Changing a nanobody against a fungal cytochrome b5 domain

The starting design was a 119-residue nanobody whose three binding loops rested on helices and neighboring loops of a cytochrome b5 heme-binding domain-containing protein from leotiomyceta. Structures and outcomes alike were computed, and none was tested by experiment.

Target sequence: MGDEDIIPAAEIKRHNSKGDLWLTIHGNVYDVSDFMTEHPGGEDALLSQAELDATDAFEDVGHSRDARALLETFEKGKSDKMQAVSIIHQPAE

Starting design: QVQLVESGGGLVQPGGSLRLSCAASGSKFRIYLMGWYRQAPGEQRESVASMLRSGRTKYADSVKGRFTISRDNAKNTVALQMNSLKPEDTAVYYCHAFVLEPYDVKQYWGQGTQVTVSS

Predicted structure:
């Protein structure tokens, strides 16, 4: 919640390697650096989403309730979401 | 299946200390994250402290500097040293773990142990 937790895209993209990886899922930023060596689907699956929006890849797997709960323990803040939404943000009348 | 068993709760005066312990047992499990949550009457359960296999820790702001989590990965145990206890620390404390399985992640909870801080 709150605007003070917004993380610039440039900052997120700097965390893009083994041992230092942040992912964007549903507009939230997650530090998966410590988790990636233990990730059941392997490190490469996470690394493939470096510098990308990982939402579709995350949802395509079909993660369980418990997997989603673990993800939330990695939360860093929110990503800058304005570019993806601005062209469709029209006043509804 | 994993079982978590807590111990160490009780009644203590403000300013006092308690040490909670939790042991995990079961077959074929690898614990990724272990820690403690608490729930006071009428409130939501909240995270207190947690520790990754790597040793990295997290603490709720309300307990930083007073509580210390420790973990023995070989014995699958976690402990919470609680110092400088305050009445607002009164709650049921639950041991919690995320366990990695070959194709899934599972959460487990202990039964809870009561901590009461009162004069």
């Amino acid at each position: 919640m709150g605007d003070e937790d917004i993380i610039p895209a440039a900052e997120i993209k700097r965390h893009n390697s083994k041992g230092d990886l942040w992912l964007t899922i549903h507009g939230n930023v997650y530090d998966v650096s410590d988790f990636m060596t233990e990730h059941p689907g392997g490190e490469d699956a996470l690394l493939s989403q470096a510098e990308l929006d990982a939402t579709d890849a995350f949802e395509d797997v079909g993660h369980s309730r418990d997997a989603r709960a673990l993800l939330e323990t990695f939360e860093k803040g929110k990503s800058d979401k304005m570019q993806a939404v601005s062209i469709i943000h029209q006043p509804a009348e | 299946q994993v079982q978590l068993v807590e111990s160490g709760g009780g009644l203590v005066q403000p300013g006092g200390s308690l040490r909670l312990s939790c042991a995990a047992s079961g077959s074929k499990f690898r614990i990724y994250l272990m820690g403690w949550y608490r729930q006071a009457p009428g409130e939501q359960r909240e995270s207190v402290a947690s520790m990754l296999r790597s040793g990295r820790t997290k603490y709720a702001d309300s307990v930083k500097g007073r509580f210390t989590i420790s973990r023995d990965n070989a014995k699958n145990t976690v402990a919470l040293q609680m110092n400088s206890l305050k009445p607002e620390d009164t709650a049921v404390y639950y041991c919690h773990a995320f366990v990695l399985e070959p194709y899934d992640v599972k959460q487990y909870w202990g039964q809870g142990t009561q901590v009461t801080v009162s004069s």

Numbering runs sequentially along each chain, without an antibody scheme. In CDR1, the binder's Tyr32 lay against the target's Phe35, Glu38, Leu70 and Phe74 and hydrogen-bonded to the Phe35 backbone. The binder's Arg30 and Arg53 formed salt bridges with target Glu38, and its Arg56 with target Asp34. CDR3 reached the target's Ser64, Asp66, Ala69 and Leu70.

The first step made the binder changes L100Y and Q107R. Leu100 had rested on target Glu38, and Gln107 had hydrogen-bonded to target Asp66 through both backbone and side chain. With these changes, predicted affinity fell. No reliable pose emerged, so it was unclear whether arginine reached the nearby acid.

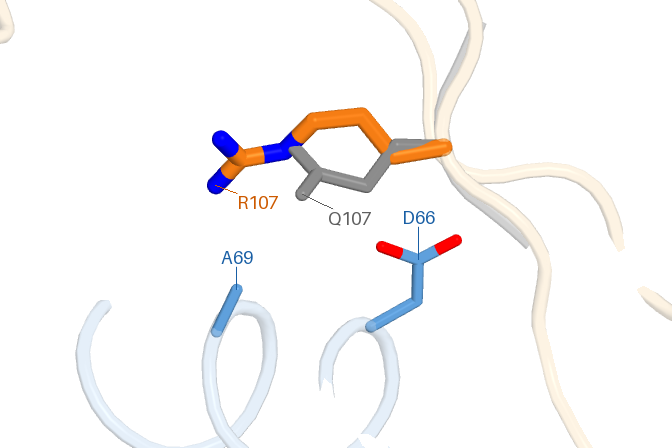
Q107R near target Asp66 and Ala69, with the old side chain gray, the new one orange and target residues blue. In every panel, a dashed line is a polar contact in that particular model; the text follows the consensus of the predictions, so the two can differ.

The next step paired Q107R with L100G, altering the same contacts with target Asp66 and Glu38. Checked in silico, it looked like a downgrade, again with an uncertain pose. The shared arginine was a suspect, though both variants had also given up Leu100.

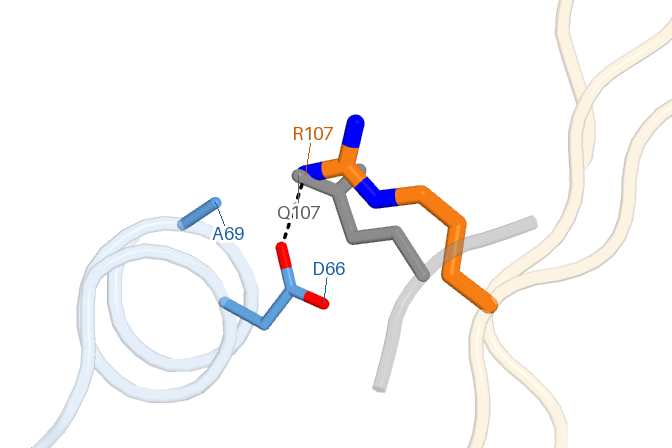
Q107R beside target Asp66 and Ala69.

S54H and R56V replaced a serine that grazed target Asp34 and the arginine that bridged to it. With these introduced, predicted affinity held steady. Both new residues only brushed Asp34, and Tyr32 lost its backbone hydrogen bond, while Leu100 gained target Phe35 and Val105 gained target Asp66 and Ala67. The added packing may have offset the losses. The starting design was kept.

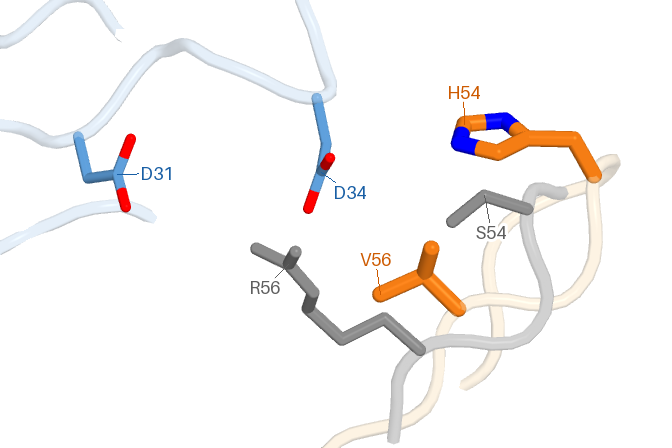
R56V and S54H near target Asp31 and Asp34.

F98K and V105Q changed CDR3 residues that both lay on target Leu70, with Phe98 also covering Ala69. The modelled association deteriorated sharply. The variant could not be placed reliably, but charged and polar groups would plausibly suit this nonpolar helix face poorly.

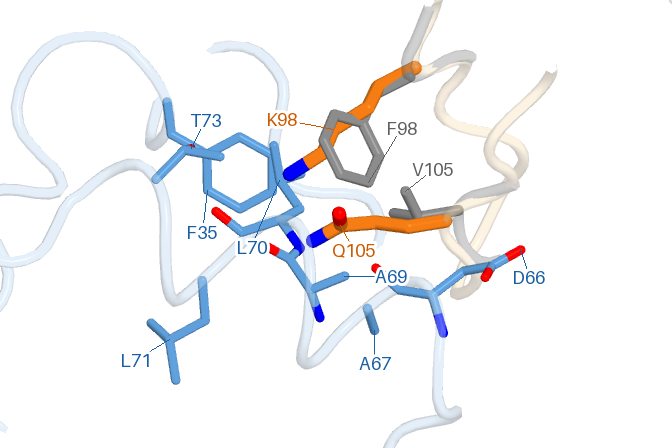
V105Q and F98K, laid onto the earlier pose, near target Phe35, Ala69 and Leu70.

L33F, R56K, V105I and K106R came together. The old residues had, respectively, touched target Thr73, bridged to Asp34, rested on Leu70 and grazed Asp66. Compared with the best design so far, this binder showed a predicted loss of affinity. Each change preserved chemical class, so shape may have mattered, but no dependable pose showed where.

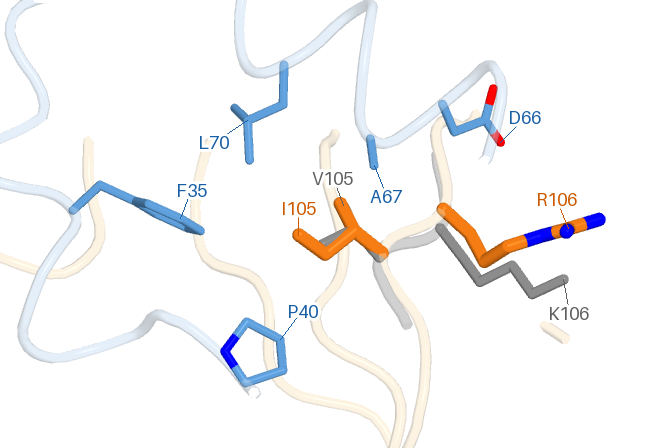
V105I and K106R near target Asp66, Ala67 and Leu70.

Another step combined Y32H, L52F, R53G and F98V. It altered Tyr32 in the target's Phe35, Leu70 and Phe74 patch, Leu52 on target Asp34, Arg53 at target Glu38, and Phe98 on target Ala69 and Leu70. Bearing these changes, the binder was predicted to bind far less strongly. Its placement was unresolved; shrinking both aromatic residues may have left the nonpolar surface poorly covered.

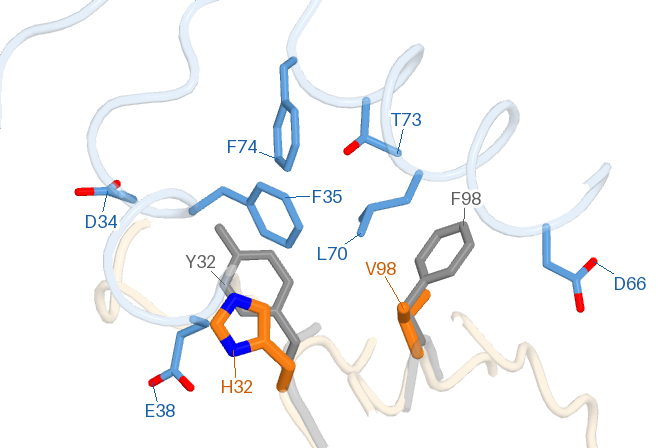
Y32H and F98V, laid onto the earlier pose, near target Phe35, Leu70 and Phe74.

L52F and L100H put rings in place of the leucines on target Asp34 and Glu38. Predicted affinity dropped. The rigid rings might have fitted less easily than leucine, though without a trustworthy pose neither could be singled out.

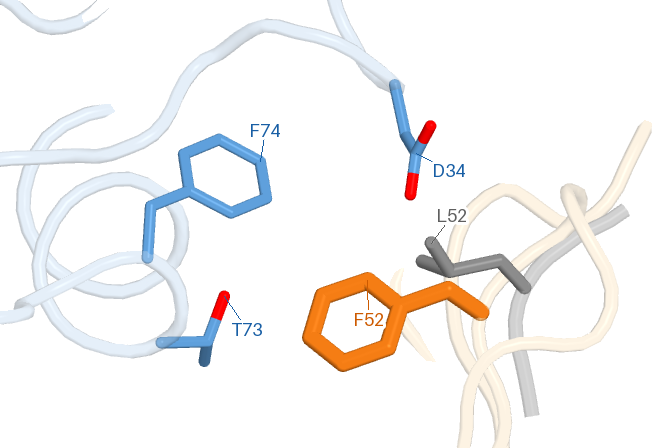
L52F near target Asp34, Thr73 and Phe74.

R56W and Q107L replaced the arginine paired with target Asp34 and the glutamine bonded to target Asp66. In silico this looked like an upgrade, and it became the best design so far. Trp56 settled on target Thr73, while Leu107 still lay against Asp66 and kept the backbone hydrogen bond. Tyr32 and Ser54 now hydrogen-bonded to Asp34, and Leu52 reached target Phe74. Neutral donors and added packing apparently made up for the salt bridge.

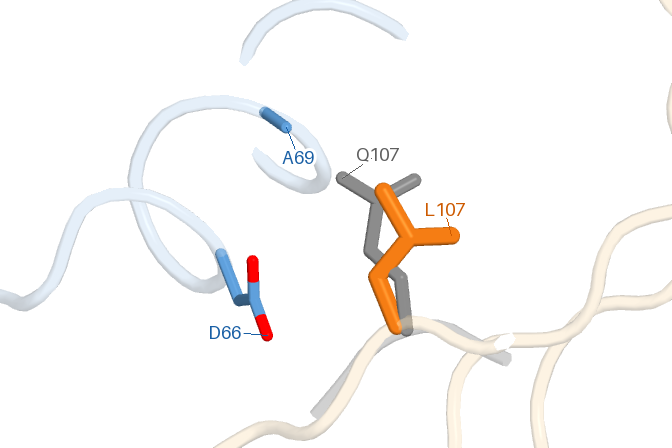
Q107L beside target Asp66 and Ala69.

L33D and V105A changed the leucine on target Thr73 and the valine now spanning target Asp66, Ala67 and Leu70. With these introduced, computed affinity fell steeply, and no firm pose remained. Aspartate would bring negative charge to an acidic target, and alanine would offer less surface to pack.

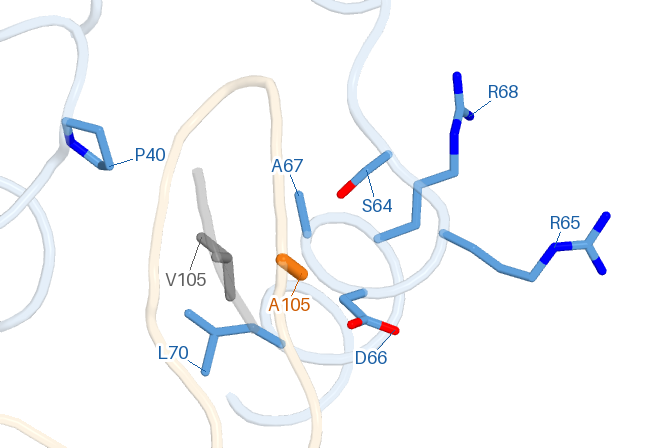
V105A, laid onto the earlier pose, near target Asp66, Ala67 and Leu70.

Y32R and L33T replaced the tyrosine, which was bonded to target Asp34 and Phe35, and its neighbor on target Thr73. The modelled association seemed to weaken greatly. No credible pose was found. Arginine might complement the nearby acids, but it would probably fill the Phe35, Leu70 and Phe74 patch poorly.

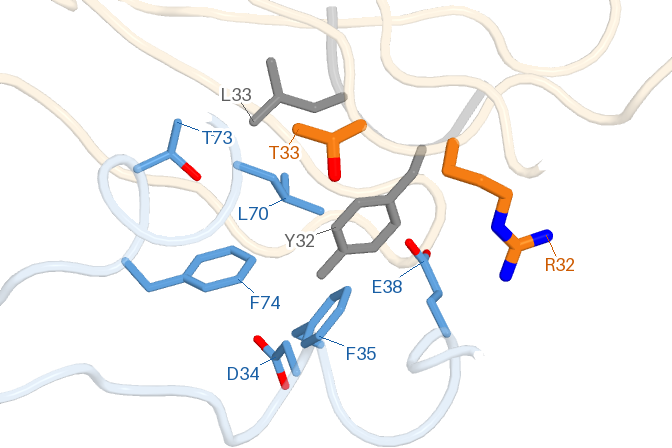
Y32R and L33T near target Phe35, Leu70, Thr73 and Phe74.

S50P and L52T changed a serine with only a glancing contact on target Thr73 and the leucine on target Asp34 and Phe74. Against the best design so far, this binder showed a predicted gain in affinity, and both changes were carried forward. Pro50 packed against Thr73, Thr52 hydrogen-bonded to Asp34, and Trp56 spread onto Asp34 and Phe74. The smaller threonine may have made room for the tryptophan while giving the carboxylate a partner.

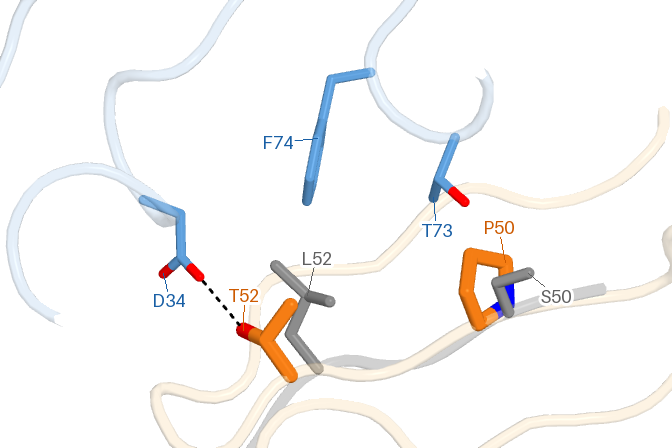
L52T and S50P near target Asp34, Thr73 and Phe74.

S54V and W56I replaced a hydroxyl bonded to target Asp34 and the ring covering target Asp34, Thr73 and Phe74. The resulting binder was expected to bind much less strongly. Val54 scarcely met Asp34, Ile56 reached only that residue, and Pro50 and Thr52 lost their contacts. Histidine and valine had been tolerated at these positions earlier, so the remodelled CDR2 had probably come to depend on Ser54, Trp56 or both.

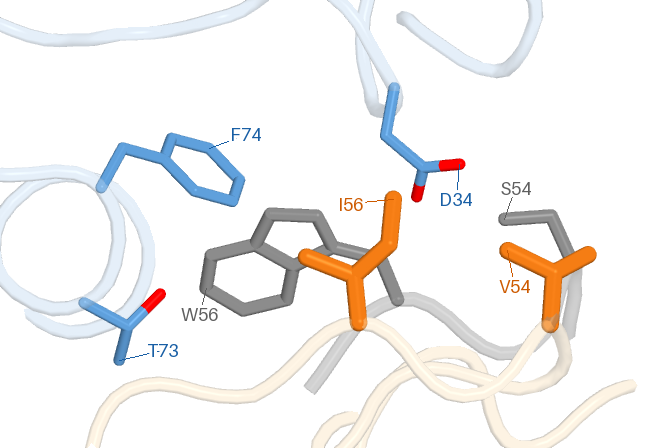
W56I and S54V near target Asp34, Thr73 and Phe74.

F29S, R30N, R53S and E101L followed. Arg30 had bridged to target Glu38, Arg53 by now only skimmed it, and Phe29 and Glu101 had no stable contacts. With these changes, predicted affinity rose, giving a new best design so far. Of the new residues, only Leu101 met the target, lightly, at Pro40. Lys106 gained a salt bridge with target Asp66, while Leu100 lost its contact with target Phe35. Removing a glutamate may have eased repulsion, but the contacts did not clearly explain the gain.

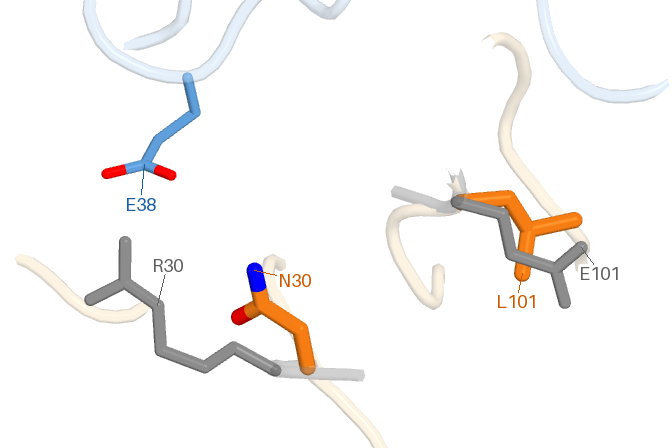
R30N and E101L, with target Glu38.

V105T and L107P altered the valine on target Asp66, Ala67 and Leu70 and the leucine whose backbone bonded to Asp66. In silico this looked like a large downgrade, with no well-defined pose. Proline lacks a backbone NH to donate, and threonine would put a hydroxyl on a largely nonpolar patch; either could have been responsible.

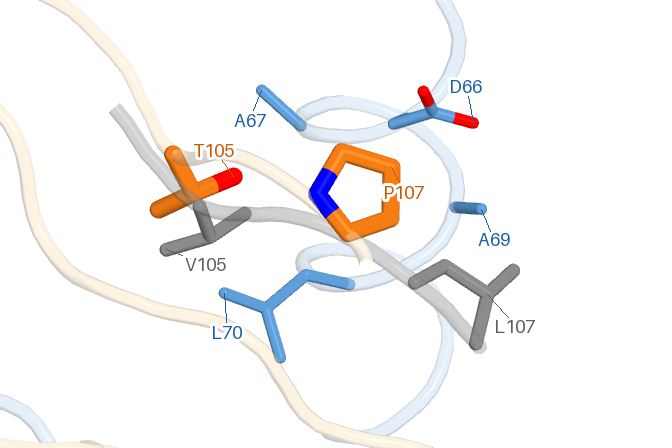
V105T and L107P near target Asp66, Ala67 and Leu70.

Y32W and Y103V replaced the tyrosine bonded to target Asp34 and Phe35 and another that grazed target Pro40. With these introduced, modelled affinity fell a long way. Trp32 kept the packing but neither hydrogen bond, Thr52 and Ser54 lost their hold on Asp34, and Val103 still just brushed Pro40. The larger ring, lacking a hydroxyl, probably disturbed the bonding around Asp34, although its effect was not isolated.

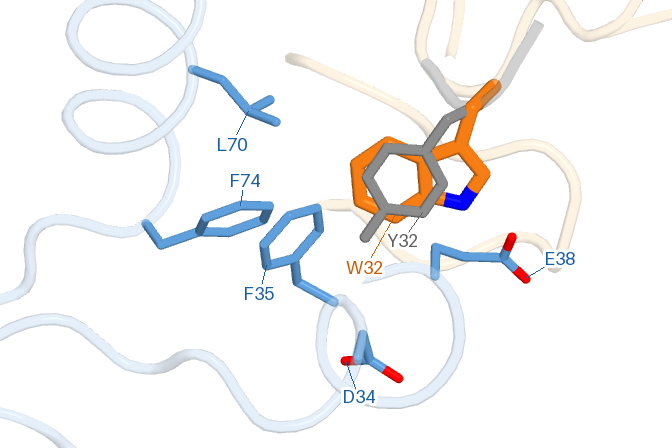
Y32W among target Asp34, Phe35, Glu38, Leu70 and Phe74.

P50R and T52N changed the proline on target Thr73 and the threonine that packed against and bonded to target Asp34. The predicted association deteriorated markedly. Arg50 stayed on Thr73 and bonded to its backbone, and Asn52 kept a bond to Asp34 without the packing. However, Ser54 and Trp56 lost Asp34, and Tyr32 lost its bond to target Phe35. The longer side chains may have pushed their neighbors out of place.

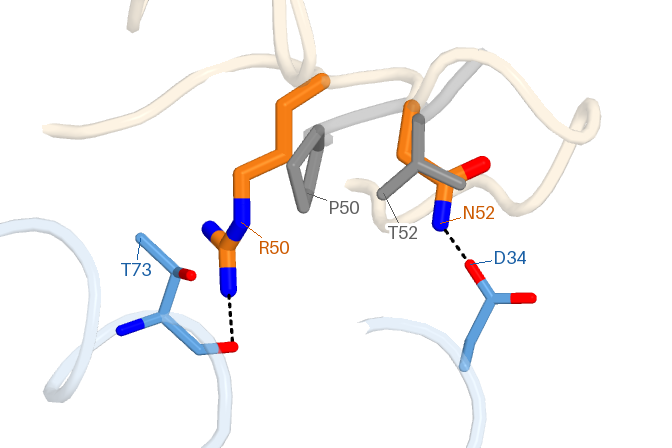
P50R and T52N beside target Asp34 and Thr73.

L101T and L107E replaced the leucines near target Pro40 and on target Asp66. Relative to the best design so far, this binder showed a computed loss of affinity. Thr101 remained marginal. Glu107 kept the packing and backbone bond but set its negative charge close to Asp66, making repulsion the likely cause.

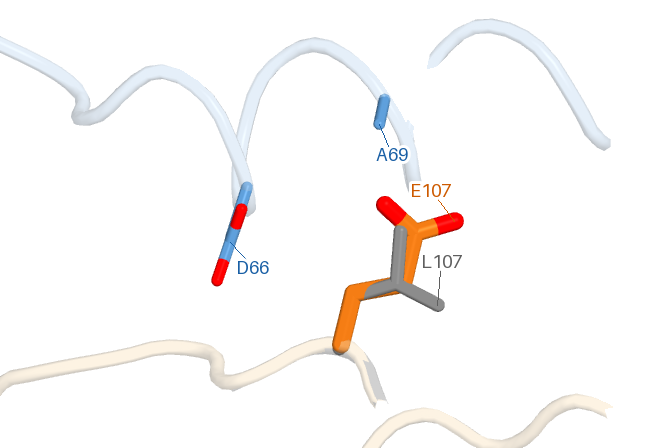
L107E beside target Asp66 and Ala69.

The best design overall carried F29S, R30N, S50P, L52T, R53S, R56W, E101L and Q107L. Its predicted binding was far better than that of the start, although the modelled interface was only moderately confident.

Final design: QVQLVESGGGLVQPGGSLRLSCAASGSKSNIYLMGWYRQAPGEQRESVAPMTSSGWTKYADSVKGRFTISRDNAKNTVALQMNSLKPEDTAVYYCHAFVLLPYDVKLYWGQGTQVTVSS

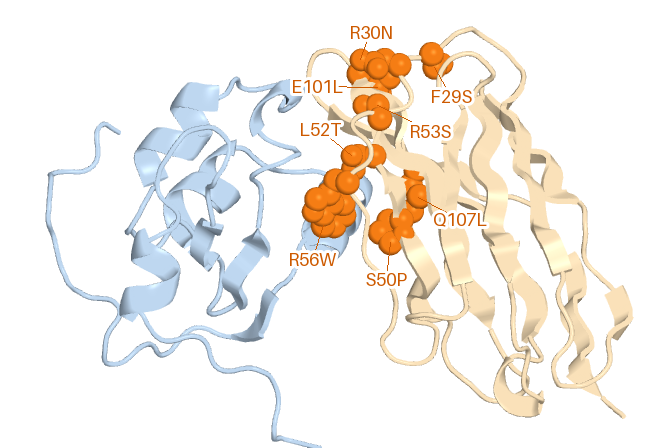
The final complex, with the target pale blue, the binder pale orange and side chains that differ from the start as orange spheres.

Since changes always came in groups, preferences at single positions remained inferences. The predictions favored tyrosine at binder position 32, covering target Phe35, Leu70 and Phe74 while hydrogen-bonding to Asp34 and the Phe35 backbone. Target Asp34 was best served by the small hydroxyl side chains of Thr52 and Ser54, with the broad ring of Trp56 spanning Asp34, Thr73 and Phe74. Leu33 and a compact Pro50 packed on target Thr73, whose backbone also bonded to Lys58. The original arginine salt bridges appeared dispensable.

In CDR3, the predictions favored nonpolar Phe98 and Val105 on target Leu70, and Leu100 against target Glu38. Asp104 bonded to target Ser64, while target Asp66 took a salt bridge from Lys106 and a backbone bond from an uncharged Leu107. They argued against charge or proline at 107, bulkier residues at 50 and 52, and polar groups on the Leu70 face. Every variant that replaced Tyr32, Leu33, Phe98, Leu100 or Val105 was predicted to bind less well.